Client: The target is a carboxypeptidase regulatory-like domain-containing protein from Planctomycetaceae.

Target sequence: MNVGVCCLFLLGCGTDSTGPERFVLSGQVLHNGQPVPAGQVILMPDTAKGNQGPGAVGTIENGRWHTDPNKGPVSGPHIAMLNGYASTEATVPGGDPPMLFTEFKTEVDVTADASDVDFDVNVKGK

Starting nanobody sequence: QVQLQESGGGLVQPGGSLRLSCAASGFSIQYYNMSWVRQAPEKGLEWVSTIDLLDGSTYYKDSVKGRFTVSRDNAKNTLYLQMNSLKPEDAAQYYCARDRQLDVPTRDPELLLRGQGTQVTVSS

Predicted starting complex, target first:
Amino acid sequence: MNVGVCCLFLLGCGTDSTGPERFVLSGQVLHNGQPVPAGQVILMPDTAKGNQGPGAVGTIENGRWHTDPNKGPVSGPHIAMLNGYASTEATVPGGDPPMLFTEFKTEVDVTADASDVDFDVNVKGK
Amino acid sequence: QVQLQESGGGLVQPGGSLRLSCAASGFSIQYYNMSWVRQAPEKGLEWVSTIDLLDGSTYYKDSVKGRFTVSRDNAKNTLYLQMNSLKPEDAAQYYCARDRQLDVPTRDPELLLRGQGTQVTVSS
Repeated sequence: MNVGVCCLFLLGCGTDSTGPERFVLSGQVLHNGQPVPAGQVILMPDTAKGNQGPGAVGTIENGRWHTDPNKGPVSGPHIAMLNGYASTEATVPGGDPPMLFTEFKTEVDVTADASDVDFDVNVKGK
Repeated sequence: QVQLQESGGGLVQPGGSLRLSCAASGFSIQYYNMSWVRQAPEKGLEWVSTIDLLDGSTYYKDSVKGRFTVSRDNAKNTLYLQMNSLKPEDAAQYYCARDRQLDVPTRDPELLLRGQGTQVTVSS
């Protein structure tokens, strides 16, 4: 009886159904041909192209990035911003890891889940 | 150069209000979680509030919920903290801080990307 009520809540109360569909993206991240050891990818809907909605975040590890769980982008055109780091460890306590590049921007159009969303960051490093 | 400059502190009576500002330069605040932290005499650095980069959700230390409001203006590259119903225990040096992570670790990353702070004094 009380156990059945818990099961009903699990079936009927998905919070994911209350927001726009989010997609799962991943791919390679290279900096001048080299895998980026660590960093982040921020996807913001491109409002200049009429898109709206929440932003999305992904993590770069060992030359690949993947959208964080339940934090993938909505559909449509986005501006991707990438920060890349030379390692996963900060050089000082509480600081950022050594930067390879910061605020690299490019366009991404989100239409479906994809595992081939690659970024080639061809800028001079520090 | 990456810089943060806090302003808006001062002396207020208990129950008073202040609005702090933090002007950022050298980076775009819209791509980072931004936080307010504070330090009272003989205390360590204490997290106060964070605004999430993705959707603008706001988070507060329990003791300030309902009294403090963090906000930002991305076009002006400025972070704000509206402080209402101030109490003597809120007196501190207030700093804004840039965080590269989505979760709010309020330790030590702020030592590299904090401003000089602005003093809030509450006295009867």

Consultant: All structures and binding effects discussed here are predicted by computation, and none is measured at the bench.

Client: The first step combines F27I, E110Q and L112R in the binder. What happens?

Consultant: Phe27 in CDR1 grazes target Glu103, while Glu110 and Leu112 in CDR3 have no lasting contact. The set is predicted to weaken binding, so the starting design remains our reference, the best so far. The variant has no reliable pose, leaving the cause open.

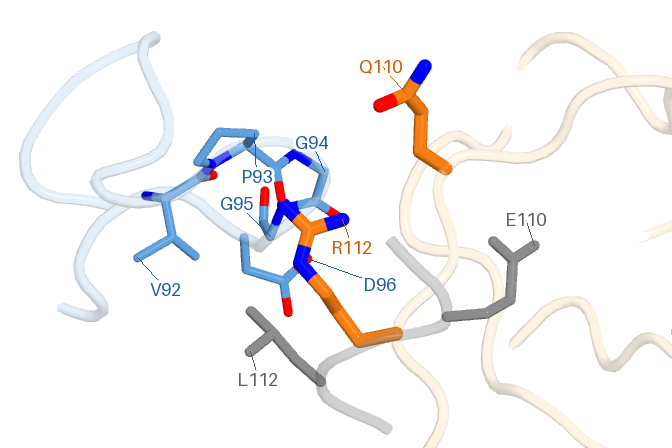
L112R and E110Q are overlaid on the earlier pose near target Gly94 and Asp96, with old side chains gray, new ones orange and target residues blue. Only one of the repeated predictions is pictured each time, with dashes for its possible hydrogen bonds; the text counts only contacts that most of the models share.

Client: What about Y31R, L54M and L102F?

Consultant: Tyr31 in CDR1 rests against target Met44, Met81 and Lys105. Leu54 in CDR2 covers target Gly55, Ala56 and Val57, with a backbone-to-backbone hydrogen bond to Gly55. Leu102 in CDR3 brushes target Lys71. Together these substitutions are predicted to impair binding and are dropped. The pose is uncertain; arginine may suit the methionines poorly, but its effect is not isolated.

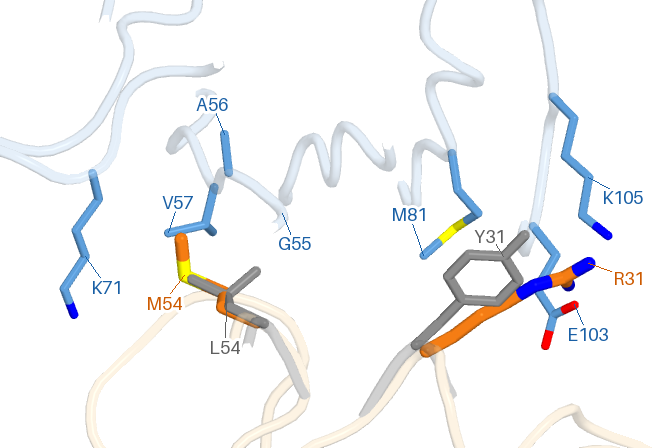
Y31R and L54M are overlaid on the earlier pose near target Gly55, Val57 and Met81.

Client: And Y32H alone?

Consultant: Tyr32 in CDR1 lightly touches target Asn83 and Glu103. Histidine is predicted to weaken binding, so tyrosine stays. No dependable pose emerges, though the shorter side chain might fail to reach those polar partners.

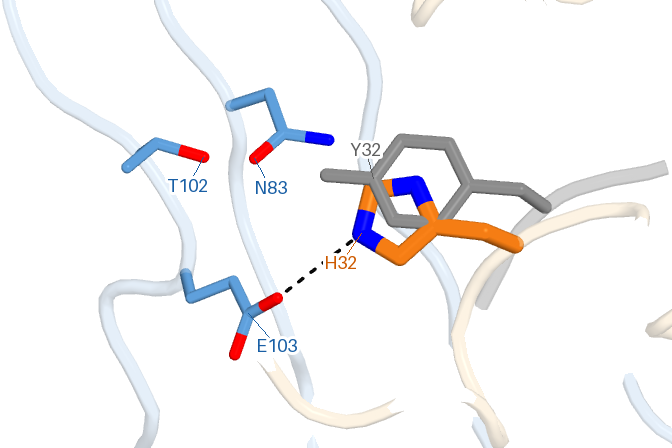
Y32H is shown beside target Asn83 and Glu103.

Client: How do Y31K and R100Y fare?

Consultant: Tyr31 lies against the target's two methionines and Lys105, while Arg100 in CDR3 has no stable partner. The pair is predicted to impair binding and is discarded. With the placement unresolved, I can only suspect that a positive charge fits badly beside target Lys105.

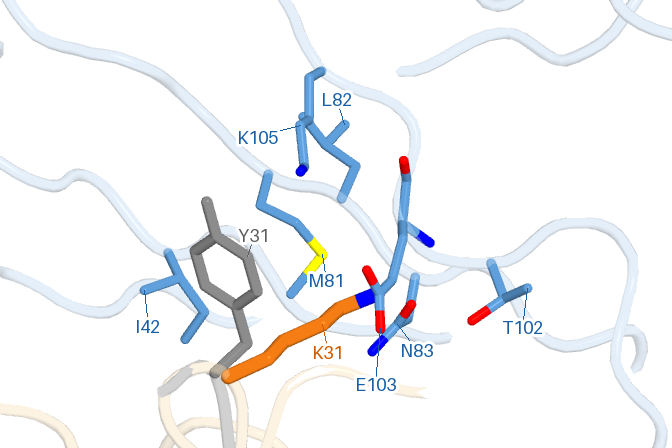
Y31K is overlaid on the earlier pose near target Met81 and Lys105.

Client: What if Y32F comes with L54Y?

Consultant: Tyr32 skims target Asn83 and Glu103, and Leu54 lies along target Gly55 to Val57. This step is predicted to weaken binding, and the reference stands. Either the missing hydroxyl or the added bulk could matter, but there is no trustworthy pose to consult.

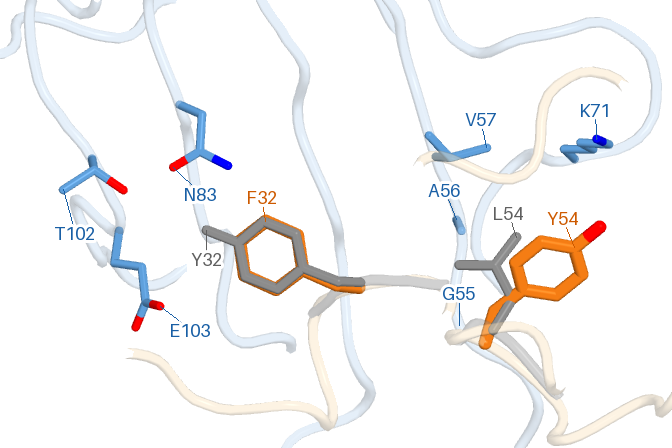
L54Y and Y32F are overlaid on the earlier pose near target Gly55, Asn83 and Glu103.

Client: What does L112M do?

Consultant: Leu112 has no consistent contact with the target. Methionine is predicted to improve binding, and this variant becomes the reference. The pose shifts, and Met112 just reaches target Gly94. So faint a contact hardly explains the gain, which may come from the repositioning.

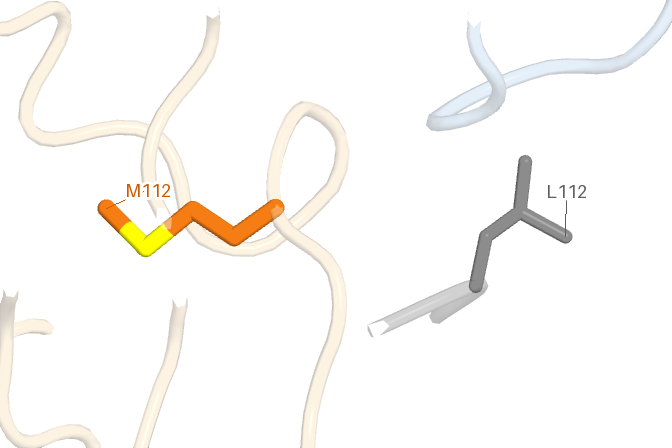
L112M is shown with the old binder overlaid on the new pose and no target residue near enough to draw.

Client: With Met112 in place, what about Y31Q?

Consultant: Tyr31 now nestles against target Ile42, Met44, Met81 and Lys105. Glutamine is predicted to weaken binding sharply and is not kept. The variant cannot be placed confidently, but a polar amide probably substitutes poorly for a broad ring on these largely nonpolar strand residues.

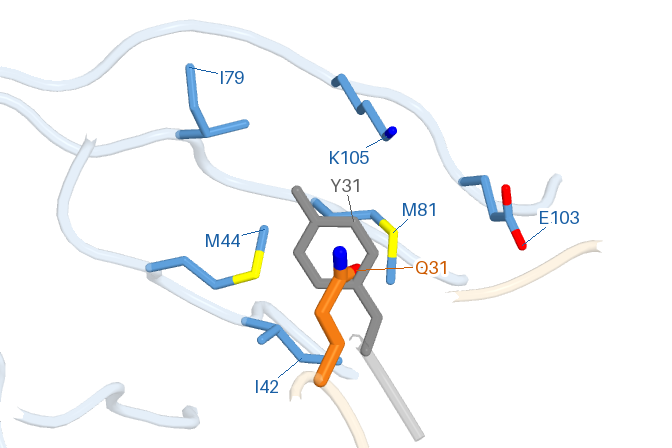
Y31Q is shown among target Ile42, Met44, Met81 and Lys105.

Client: And L54H?

Consultant: Leu54 contacts target Gly55 and Ala56, bonding backbone to backbone with Gly55. Predicted binding is about unchanged, so leucine stays. His54 touches the same pair and also hydrogen-bonds to the Gly55 backbone, which may make the exchange even.

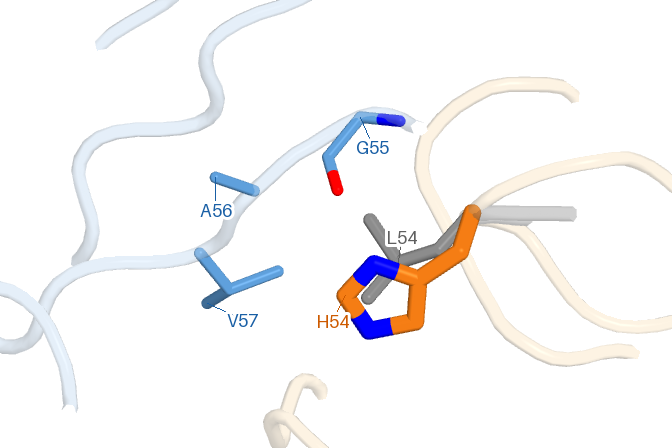
L54H is shown beside target Gly55, Ala56 and Val57.

Client: How does Y31L compare?

Consultant: It replaces the ring lying on target Ile42, Met44, Met81 and Lys105. Leucine is predicted to impair binding greatly, and the reference holds. No reliable pose results, but hydrophobicity alone seems insufficient; tyrosine's flat shape, reach or hydroxyl may be needed.

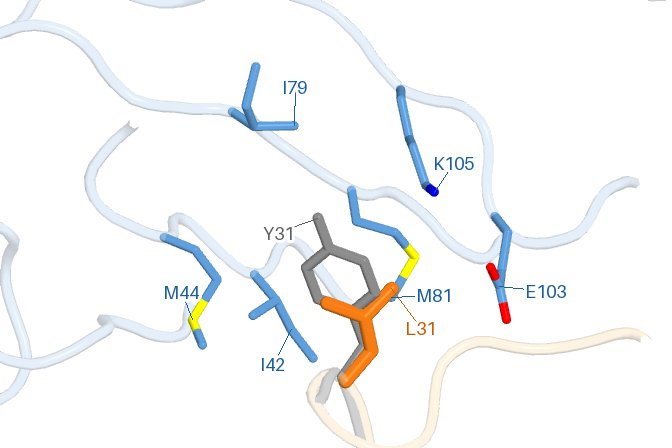
Y31L is overlaid on the earlier pose near target Ile42, Met44 and Met81.

Client: What about L113H?

Consultant: Leu113 in CDR3 makes no persistent contact. The substitution leaves predicted binding much the same and is not carried forward. His113 only grazes target Gly94, probably too lightly to matter.

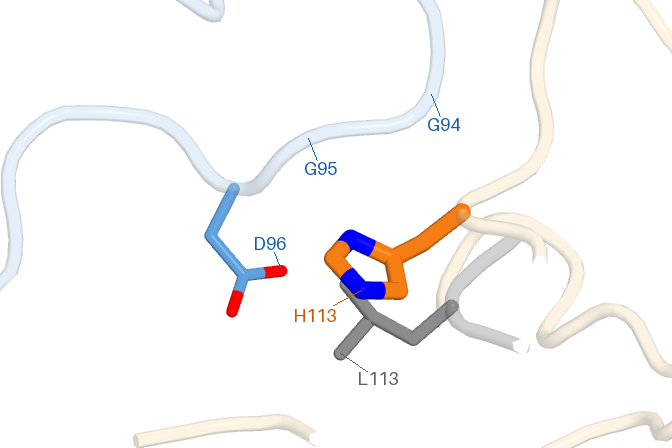
L113H is shown near target Gly94, Gly95 and Asp96.

Client: And L54Y by itself?

Consultant: Leu54 sits against target Gly55 and Ala56 and holds the backbone bond. Tyrosine is predicted to weaken binding, so it is set aside. It touches both residues and target Val57, but the hydrogen bond disappears. Since histidine keeps a bond to Gly55 and is tolerated, that bond may matter more than extra surface.

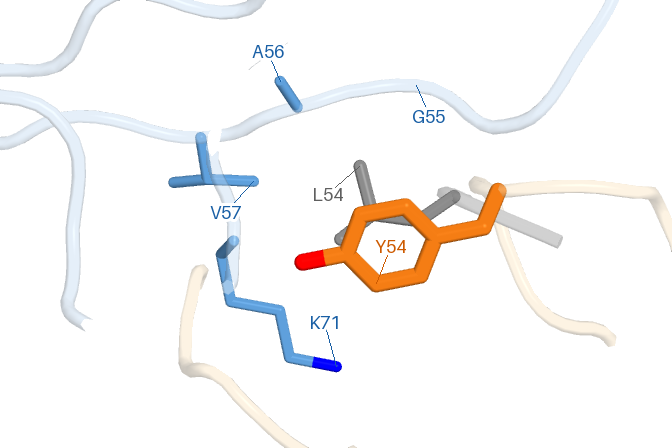
L54Y is shown with target Gly55, Ala56, Val57 and Lys71.

Client: What happens next door, with L53P?

Consultant: Leu53 in CDR2 brushes target Ile42 and Met44. Proline is predicted to strengthen binding and joins the reference. Pro53 itself only skims Met44, but binder Leu54 and Leu102 now both settle against target Ile42. Proline restricts the backbone, so it may help by positioning other side chains.

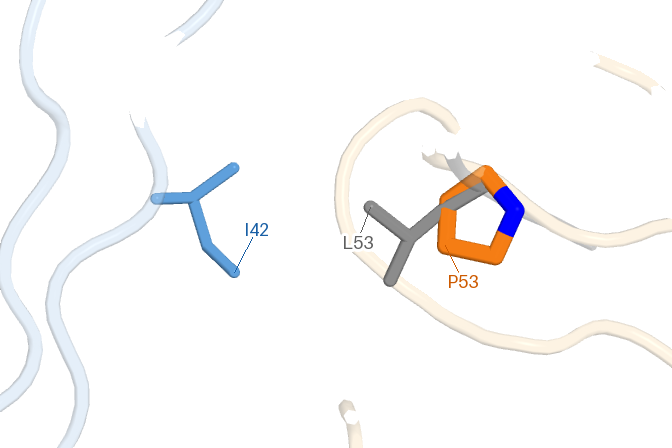
L53P is shown near target Ile42.

Client: What comes of Y31F with L102G?

Consultant: Tyr31 here contacts target Ile42, Met44, Met81, Glu103 and Lys105, while Leu102 leans on target Gln40 and Ile42. The pair is predicted to impair binding severely and is dropped. Phe31 loses only Glu103, Gly102 scarcely reaches Ile42, and binder Leu54 leaves Ile42. Binder Gln101 meets Ile42 instead, and binder Asp103 gains a salt bridge to target Lys71, apparently without compensating. The lost hydroxyl, the lost leucine packing or a floppier loop could each contribute.

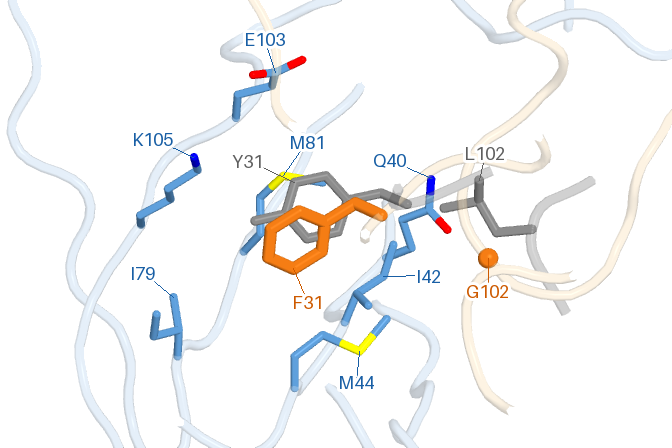
Y31F and L102G are shown with target Gln40, Ile42, Met44 and Glu103.

Client: And Q101Y?

Consultant: In the reference, Gln101 in CDR3 has no regular partner. Predicted binding hardly moves, so glutamine stays. Tyr101 rests on target Gln40 and Tyr85, but binder Leu54 loses target Ile42, and the effects may cancel.

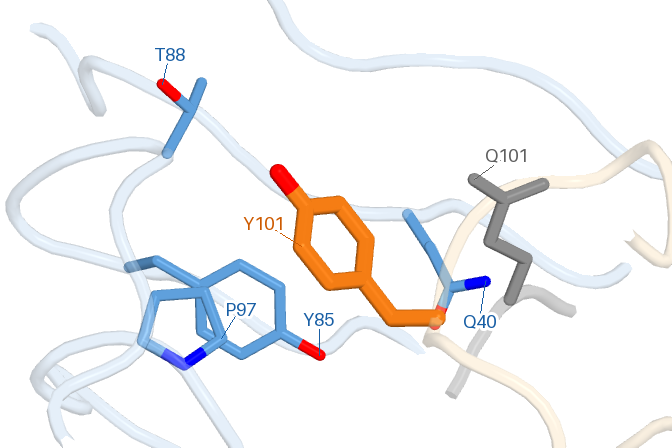
Q101Y is shown near target Gln40, Tyr85 and Pro97.

Client: How about F27L with V104W?

Consultant: Phe27 lightly meets target Glu103, and Val104 in CDR3 has no stable contact. This step is predicted to improve binding, and both substitutions enter the reference. Leu27 still only grazes Glu103, whereas Trp104 covers target Ile42 and Val57. Binder Tyr32 gains a hydrogen bond to Glu103, and binder Leu54 lets go of Ile42. A large ring on nonpolar strand residues is a plausible cause, although neither substitution is tested alone.

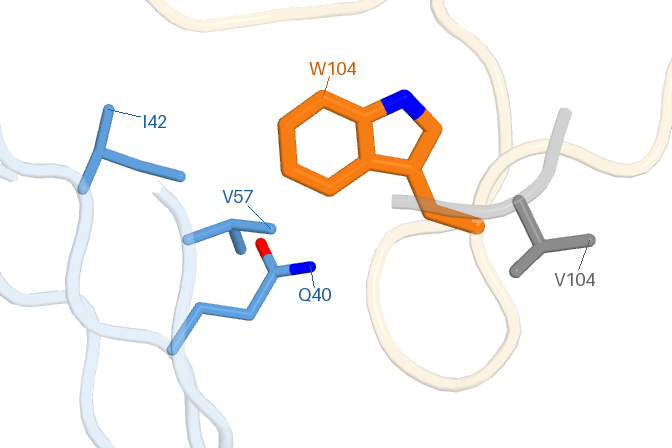
V104W is shown with target Gln40, Ile42 and Val57.

Client: What about S28H, D99P and Q101Y together?

Consultant: Ser28 in CDR1 hydrogen-bonds to target Glu103 through backbone and side chain. Asp99 in CDR3 has no lasting contact, and Gln101 now lies against target Gln40 with a backbone hydrogen bond. The combination is predicted to strengthen binding and becomes the reference.

His28 retains the bonds to Glu103 and also presses against it. Tyr101 makes backbone hydrogen bonds to target Tyr85 and Asp96, and lies against both and Met99. Pro99 in the binder still has no partner but may stiffen CDR3. Q101Y alone is neutral in the earlier step, so any benefit from it may depend on its surroundings, and no single substitution earns the credit.

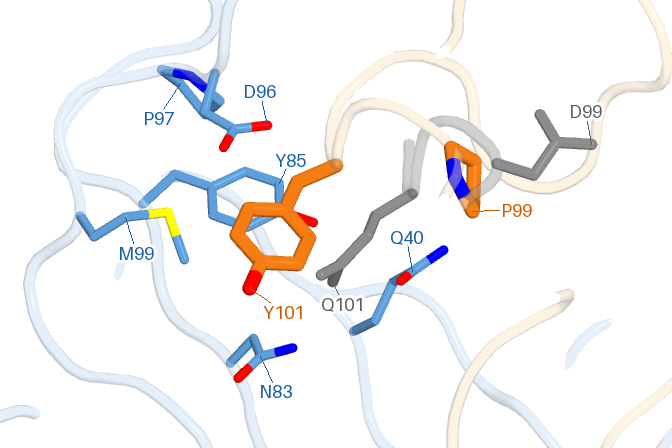
Q101Y and D99P are shown near target Tyr85, Asp96 and Met99.

Client: Which design is best overall?

Consultant: That one, carrying F27L, S28H, L53P, D99P, Q101Y, V104W and L112M. Together they are predicted to improve binding greatly over the start, with a confidently modelled interface.

Final sequence: QVQLQESGGGLVQPGGSLRLSCAASGLHIQYYNMSWVRQAPEKGLEWVSTIDPLDGSTYYKDSVKGRFTVSRDNAKNTLYLQMNSLKPEDAAQYYCARPRYLDWPTRDPELMLRGQGTQVTVSS

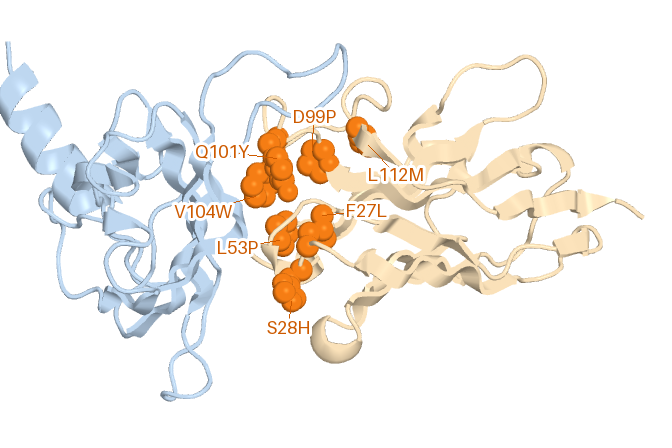
The whole final complex is shown with the target pale blue, the binder pale orange and side chains that differ from the start as orange spheres.

Client: So what does this target want from a binder?

Consultant: The predictions favor tyrosine at binder position 31, lying on target Ile42, Met44, Met81 and Lys105. Around it they favor hydrogen bonding, from His28 to target Glu103 and from Tyr32 to target Asn83 and Glu103. In CDR2, they favor Pro53 and a residue at 54 that keeps a bond to target Gly55, as leucine and histidine do.

In CDR3, the favored design has large aromatic or nonpolar side chains: Tyr101 on target Tyr85, Asp96 and Met99; Leu102 on target Tyr85, Thr88, Ala90 and Pro97; and Trp104 on target Gln40 and Ile42. Binder Arg98 adds a salt bridge to target Asp96, and binder Arg100 lies along target Gly94 and Gly95. Binder Met112 seems to help indirectly.

The predictions argue most clearly against glutamine or leucine at binder position 31, and also against histidine at 32 and tyrosine at 54. Arginine, lysine or phenylalanine at 31 and glycine at 102 deserve caution, though they appear only in combinations.